# Nanobody variants against a cyanobacterial YCII-related protein

The nanobody covered a largely helical surface of its target, a YCII-related domain-containing protein from Cyanophyceae. The site joined a hydrophobic N-terminal segment to helices from later in the chain, along with neighbouring loops and a little strand. All structures and binding outcomes described here were computed, not measured.

Target sequence: MTVDWGLLTGRQGDKGKHQLPNTKHPTPKDKYQMPKYVLLGSYCEDVLEKRAPYRQAHLDGLAKQKESGVLITIGPTKDVTKVFGIYEADDEATVRQLIENDPYWQNGIWTEYSIQEWIQAI

Starting nanobody: EVQLVESGGGLVQPGRSLTLSCAASGFSIEFDIMGWYRQAPGKQRELVAAIFGDDIYYADSVKGRFTISRDNAKNSIYLQMNSLRPEDTALYYCAQIFLGRGGVDIVWGQGTQVTVSS

A model of the two together, with the target as the first chain:
């Protein structure tokens, strides 16, 4: 598992403002909508026992992500075989890195996942 | 409260070495991306080195001369800086690096000055 360091080597402090040079069509900020992404993933076998060493770090990371606004919601199915989550970020690569940095991915608690861009109807 | 406290900066001659330290409190560094940034006079802050688990990044300008390391028991990261050059002169910051909605969010330390001069 490796970090995509390219996500980190961009311009620092430039995230909340992007100047669109020479555009003839101004982009009203109230019409820009940051993309949303759906996570669908799978837990390993014997998850309740195996996740125990990583669960607090996992929950702490999720809390940071939710406070920052990149994570809208996340949780397992009742039988704890699948995870579902909704993210909001500029691109899919950011979401993939958040998932792959998670202690559950790093330690085999999550065994596979997919990400799809999602349109919120309500 | 999250705090990052850097130490080890100073004035050194070219070719010499320094070790920077960063002690973290208020969180465990084990599962976070930690790094060192620097800001030279008149320039933007740039990432120098970062560590996540066993994965390590170095900027091209310092590769082979600088080494980042982590000590989970002391909740600290280090930057060993060898073969220092005048262009390494900068304020060096410890950073907790977080991926947010619009990109990278960082918790900064106060910085420690490194000056490389004859």
């Amino acid at each position: 598992m490796t970090v995509d360091w390219g996500l980190l080597t961009g311009r620092q402090g430039d995230k909340g403002k992007h100047q669109l040079p020479n555009t003839k069509h101004p982009t009203p900020k109230d019409k820009y909508q940051m993309p949303k992404y759906v996570l669908l993933g799978s837990y390993c076998e014997d998850v309740l026992e195996k996740r125990a060493p990583y669960r607090q770090a996992h929950l702490d990371g999720l809390a940071k992500q939710k406070e920052s606004g990149v994570l809208i919601t996340i949780g397992p199915t009742k039988d704890v075989t699948k995870v579902f989550g909704i993210y909001e970020a500029d691109d899919e690569a950011t979401v993939r890195q958040l998932i792959e940095n998670d202690p559950y991915w790093q330690n085999g608690i999550w065994t596979e996942y997919s990400i799809q861009e999602w349109i919120q109807a309500i | 409260e999250v705090q990052l406290v850097e130490s080890g900066g100073g004035l050194v001659q070219p070719g010499r070495s320094l070790t920077l330290s960063c002690a973290a409190s208020g969180f465990s560094i084990e599962f976070d991306i930690m790094g060192w940034y620097r800001q030279a006079p008149g320039k933007q802050r740039e990432l120098v080195a970062a560590i996540f688990g066993d994965d390590i990044y170095y900027a091209d300008s310092v590769k082979g001369r600088f080494t980042i390391s982590r000590d989970n028991a002391k909740n600290s990261i280090y930057l060993q800086m060898n073969s220092l050059r005048p262009e390494d002169t900068a304020l060096y910051y410890c950073a907790q690096i977080f991926l947010g909605r619009g990109g990278v969010d960082i918790v900064w330390g106060q910085g420690t000055q490194v000056t490389v001069s004859s």

Numbering is sequential along each chain and follows no antibody scheme. At the start, CDR1 reached target Trp5, Leu8, Ala57 and Pro103, CDR2 gathered around target Val3 and Trp5, and CDR3 stretched from target Leu8 to Asp90. Every mutation was in the nanobody, and each design was compared with its parent, the best design up to that point.

## 1. Leu99 to Ile

Changing Leu99 to Ile ranked lower than the parent. This CDR3 leucine had rested against target Leu7, Gln97 and Leu98, whereas the mutant could not be placed reliably. Isoleucine branches closer to the backbone, which may have suited the site less well.

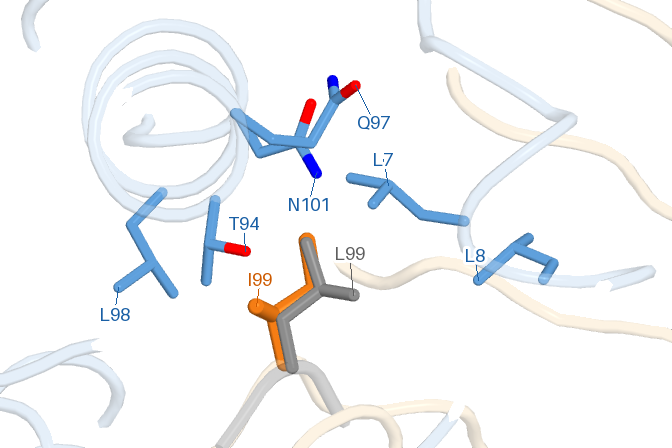
Leu99 to Ile near target Leu7, Gln97 and Leu98, with the old side chain gray, the new one orange and target residues blue. Dashes in these pictures mark polar contacts in a single prediction; the discussion ignores those that don't recur across predictions.

## 2. Val104 to Leu

Val104 to Leu ranked higher and was carried forward. Both side chains met target Leu8 from CDR3, so the longer leucine probably fitted an existing hydrophobic contact more closely.

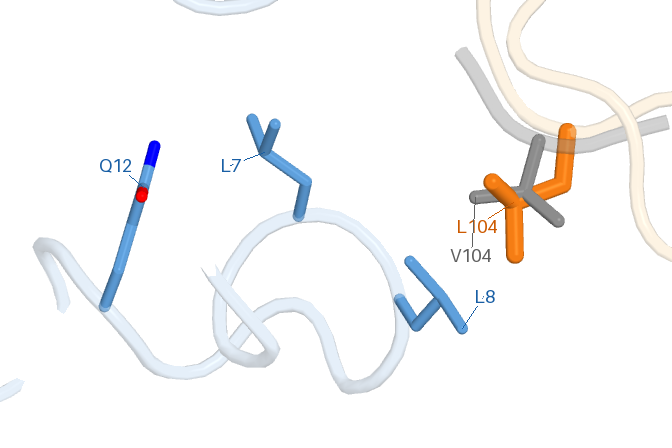
Val104 to Leu beside target Leu7, Leu8 and Gln12.

## 3. Ile56 to Leu

Ile56 to Leu left the ranking essentially level, and the parent stayed. Either CDR2 side chain only grazed target Trp5, so its shape probably mattered little.

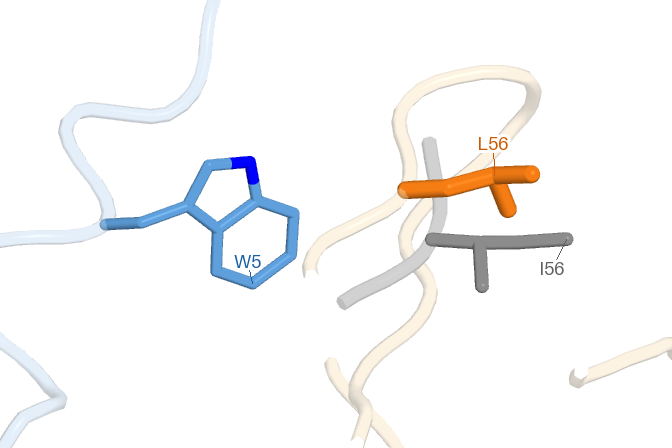
Ile56 to Leu with target Trp5.

## 4. Phe52 to Leu

The design with Phe52 changed to Leu ranked lower. Leucine still reached target Val3 and Asn101 from CDR2, so no lost partner explained the drop. A broad aromatic ring may have covered them better.

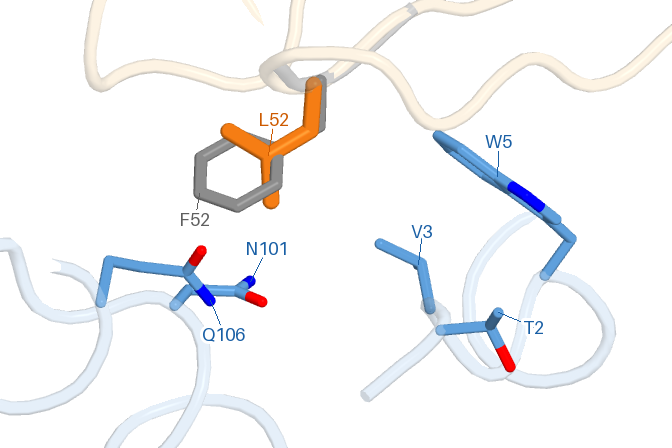
Phe52 to Leu among target Val3, Trp5, Asn101 and Gln106.

## 5. Ile33 to Ser

Ile33 to Ser ranked far lower. The CDR1 isoleucine had lain against target Trp5 and Leu8, and with serine no dependable binding arrangement emerged. A small hydroxyl group was presumably poor cover for this hydrophobic patch.

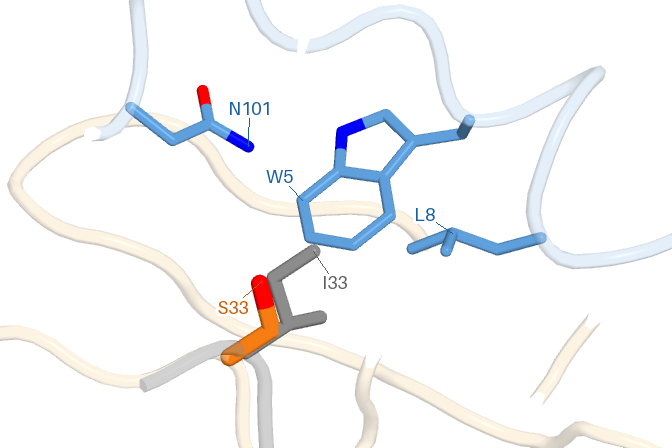
Ile33 to Ser near target Trp5, Leu8 and Asn101.

## 6. Leu99 to Tyr

Mutating Leu99 to Tyr sent the design far lower in rank. The parent's leucine sat against target Gln97 and Leu98, but the mutant's placement was uncertain. The large, rigid ring may not have fitted where leucine did.

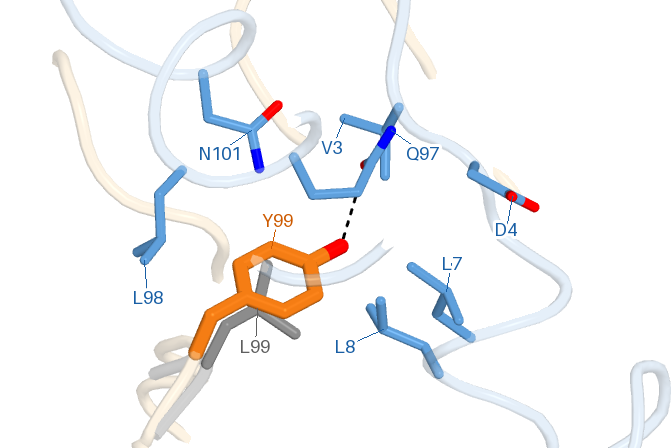
Leu99 to Tyr with target Leu7, Leu8, Gln97 and Leu98.

## 7. Gly102 to Arg

Gly102 to Arg ranked higher, giving a new parent. Glycine in CDR3 had scarcely reached target Met34 and Asp90. Arginine leaned on Met34 and formed a salt bridge with Asp90, plausibly using both its aliphatic stem and its charged tip. Nanobody Asp55 also gained a hydrogen bond to the backbone of target Thr2.

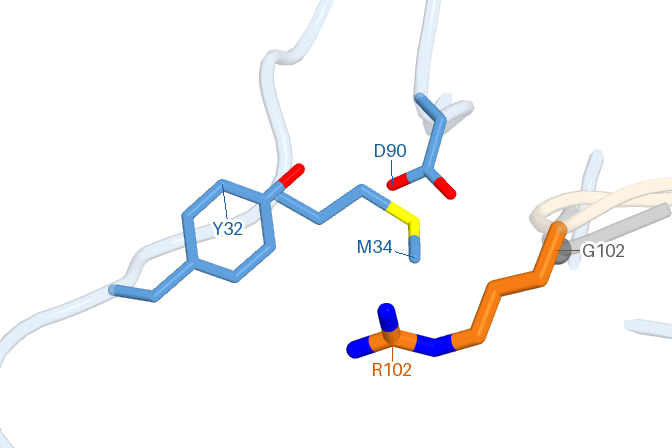
Gly102 to Arg beside target Tyr32, Met34 and Asp90.

## 8. Gln96 to Arg

With Gln96 changed to Arg, the design ranked far lower. The CDR3 glutamine had only brushed target Lys64, and the mutant gave no trustworthy complex. Repulsion from that lysine or a disturbed loop were possible causes, though the contacts established neither.

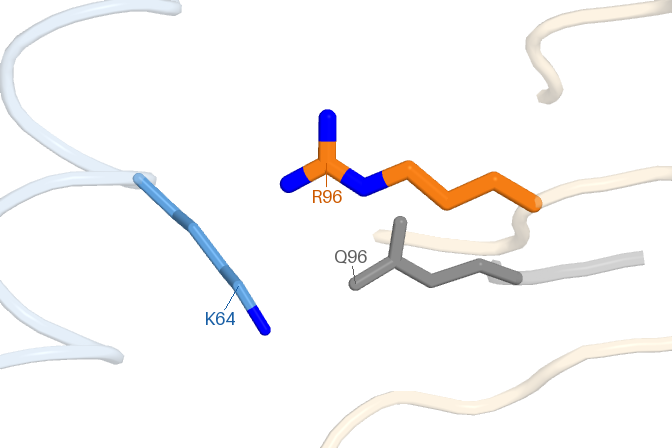
Gln96 to Arg with target Lys64.

## 9. Ile56 to Thr and Leu99 to Ile

Together, Ile56 to Thr and Leu99 to Ile ranked lower. Thr56 replaced a glancing contact with a backbone hydrogen bond to target Trp5, while Ile99 kept target Gln97 and Leu98 but lost Leu7. Nanobody Leu47 also left target Leu8, and Asp55 lost its bond to target Thr2 and its packing against Val3. Design 1 made Ile99 the likelier cause, although Thr56 was not tested alone.

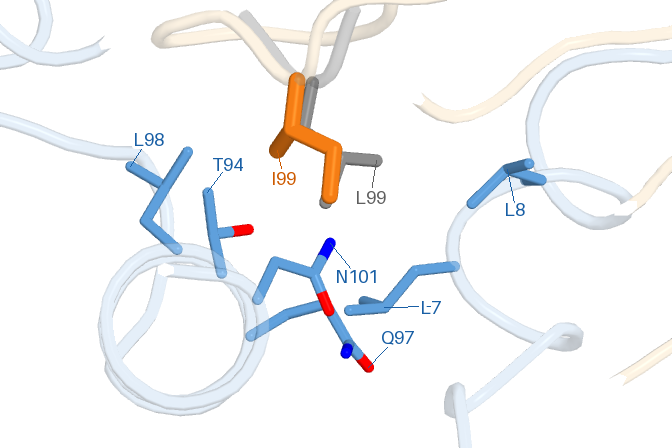
Leu99 to Ile near target Leu7, Gln97 and Leu98.

## 10. Phe52 to Ser

Phe52 to Ser ranked below the parent. The ring had covered target Val3, Asn101 and Gln106, whereas serine merely skimmed Val3, Trp5 and Asn101. Nanobody Arg102 lost its salt bridge, and Asp55 exchanged its hydrogen bond to target Thr2 for simple packing. As with leucine, a smaller side chain seemed to fill the space less well.

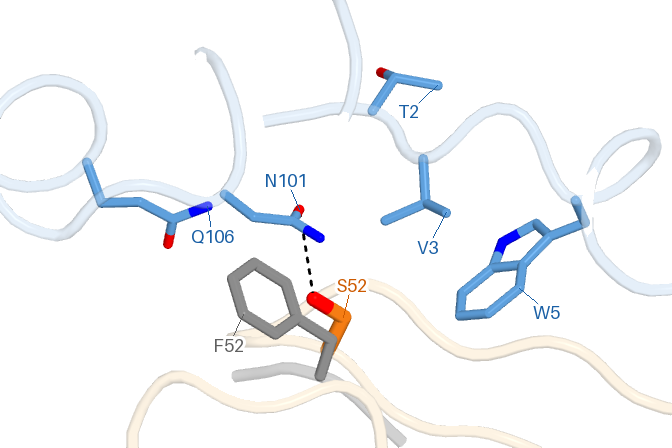
Phe52 to Ser among target Val3, Trp5, Asn101 and Gln106.

## 11. Asp55 to Tyr

Changing Asp55 to Tyr ranked far lower. The CDR2 aspartate had nestled against target Met1, Val3 and Trp5, hydrogen bonding to Trp5 and the backbone of Thr2 and Val3. Tyrosine still touched Val3 but bonded to the Met1 backbone instead. Nanobody Ile33 also came off target Trp5, and Arg102 lost its salt bridge, suggesting that the bulky ring unsettled the wider interface.

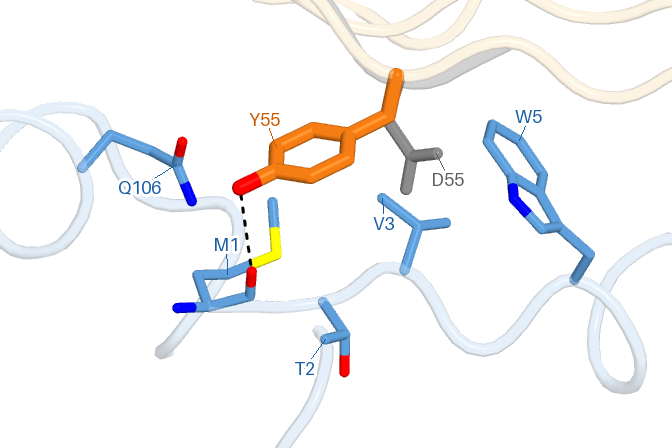
Asp55 to Tyr beside target Met1, Thr2, Val3 and Trp5.

## 12. Tyr57 to Asp and Asp105 to Glu

Pairing Tyr57 to Asp with Asp105 to Glu ranked far lower. In CDR2, Asp57 kept target Trp5 and gained a salt bridge with Arg11, but gave up Thr9. Position 105 in CDR3 stayed at the fringe of target Ser68. Among other rearrangements, nanobody Leu47 and Ile97 lost target Leu8. The new charge pair evidently did not compensate, though the mutations' effects could not be separated.

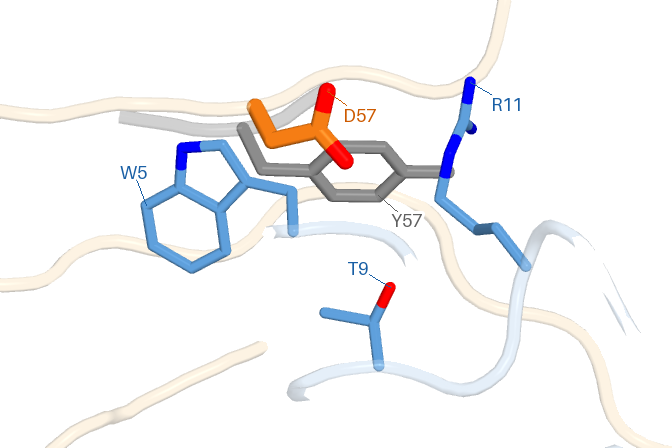
Tyr57 to Asp with target Trp5, Thr9 and Arg11.

## 13. Phe98 to Leu

Phe98 to Leu ranked higher and was kept. The CDR3 phenylalanine had contacted target Lys64, Gln65, Ser68 and Val70, yet leucine found no consistent partner. Nanobody Arg102 lost its salt bridge, and Asp55 went from hydrogen bonding with target Thr2 to resting against it. These contacts did not explain the gain.

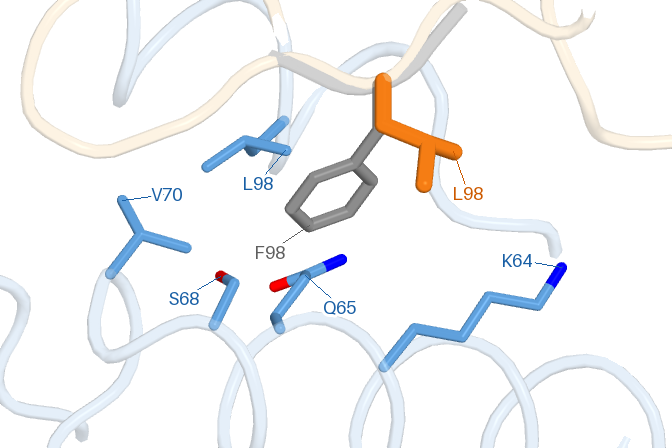
Phe98 to Leu near target Lys64, Gln65, Ser68 and Val70.

## 14. Tyr57 to Gln

The Tyr57 to Gln design ranked lower. Glutamine stayed against target Trp5 but, like aspartate earlier, lost Thr9. The aromatic ring seemed better able to span this turn of helix.

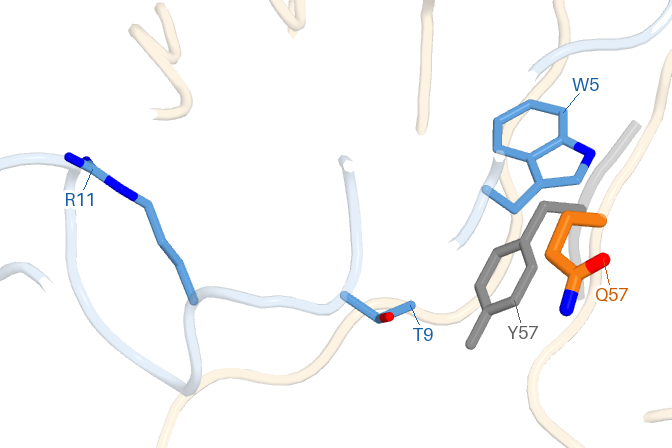
Tyr57 to Gln beside target Trp5, Thr9 and Arg11.

## 15. Phe31 to Tyr and Ile33 to Phe

Phe31 to Tyr and Ile33 to Phe jointly ranked higher, and both CDR1 mutations were carried forward. Tyr31 retained target Ala57 and Pro103, added Gln106 and hydrogen bonded to Asn107. Phe33 retained target Trp5 and Leu8 while extending to Val3, Gln97 and Asn101. Nanobody Asp55 lost its contact with target Thr2 and its hydrogen bonds to Val3 and Trp5. Broader CDR1 coverage probably outweighed those losses, but neither mutation could be credited alone.

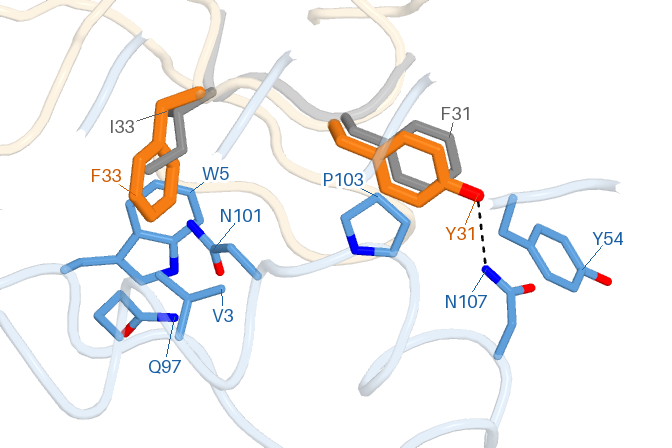
Phe31 to Tyr and Ile33 to Phe among target Val3, Trp5, Gln97, Asn101, Pro103 and Asn107.

## 16. Phe52 to Asn and Tyr57 to Asp

Combining Phe52 to Asn with Tyr57 to Asp ranked far lower. Asn52 traded packing against target Val3, Asn101 and Gln106 for a hydrogen bond to Asn101, and Asp57 kept target Trp5 without Thr9. The nanobody shifted and gained contacts elsewhere, but its Phe33 left target Trp5 and its Ile97 left target Leu8. Removing both CDR2 rings probably undermined the hydrophobic centre of the interface.

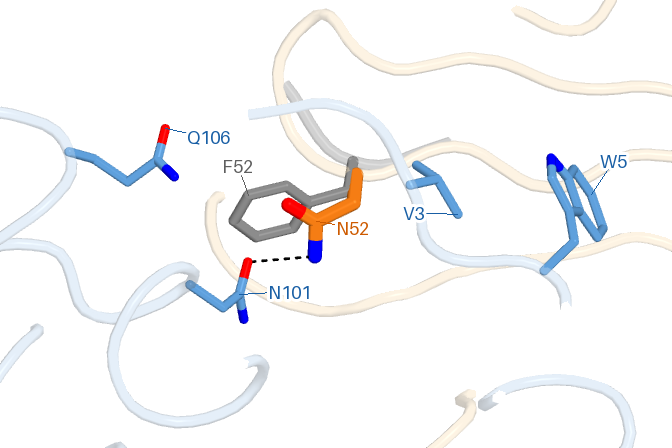
Phe52 to Asn with target Val3, Trp5, Asn101 and Gln106.

## 17. Leu99 to Val

Leu99 to Val ranked far below the parent. Leucine had bridged target Leu7, Gln97 and Leu98, whereas the valine design had no well-defined position on the target. Valine branches early like isoleucine and is shorter, so it probably lacked both the shape and the reach.

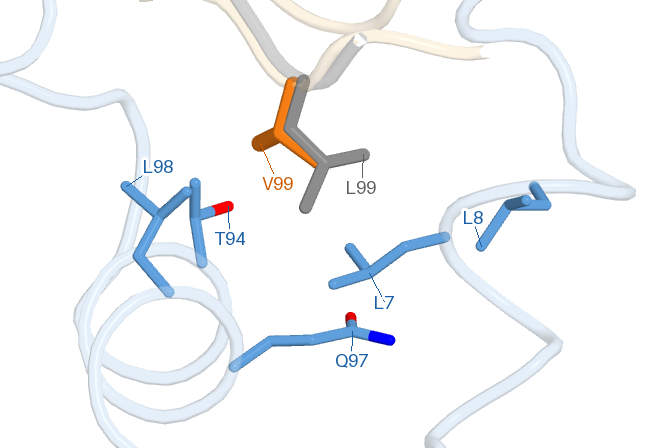
Leu99 to Val near target Leu7, Gln97 and Leu98.

## What this target wants from a binder

Design 15 was the best overall and ranked far higher than the start, with a confidently predicted interface. It carried Phe31 to Tyr, Ile33 to Phe, Phe98 to Leu, Gly102 to Arg and Val104 to Leu.

Final nanobody: EVQLVESGGGLVQPGRSLTLSCAASGFSIEYDFMGWYRQAPGKQRELVAAIFGDDIYYADSVKGRFTISRDNAKNSIYLQMNSLRPEDTALYYCAQILLGRRGLDIVWGQGTQVTVSS

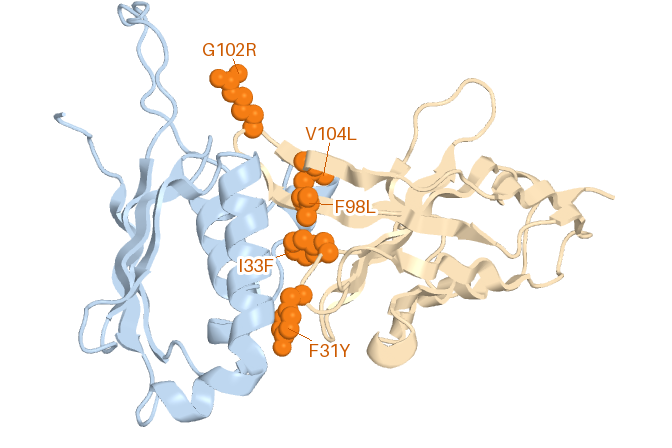
The whole final complex, with the target pale blue, the nanobody pale orange and side chains that differ from the start as orange spheres.

The predictions favored hydrophobic cover for target Val3, Trp5 and Leu8. The nanobody supplied it through aromatic rings at positions 33, 52 and 57, supported by Leu47, Ala50, Ile97 and Leu104. At position 99, facing target Leu7, Gln97 and Leu98, leucine outranked both beta-branched residues and tyrosine.

Around that centre, the predictions favored nanobody Tyr31 near target Pro103 and Asn107, at least when paired with Phe33, and aspartate over tyrosine at position 55. Nanobody Arg101, never varied, formed a salt bridge with target Glu88 and a backbone hydrogen bond with Asp90. Arg102 lay against target Met34 and Asp90, although its salt bridge did not persist. Nanobody position 98 needed no ring, and position 56 tolerated leucine.

The changes to avoid, on these predictions, were smaller or polar replacements at positions 33, 52 and 57, a bulky ring at 55 or 99, and arginine at 96. Designs that gained a hydrogen bond or salt bridge while giving up central packing still ranked lower.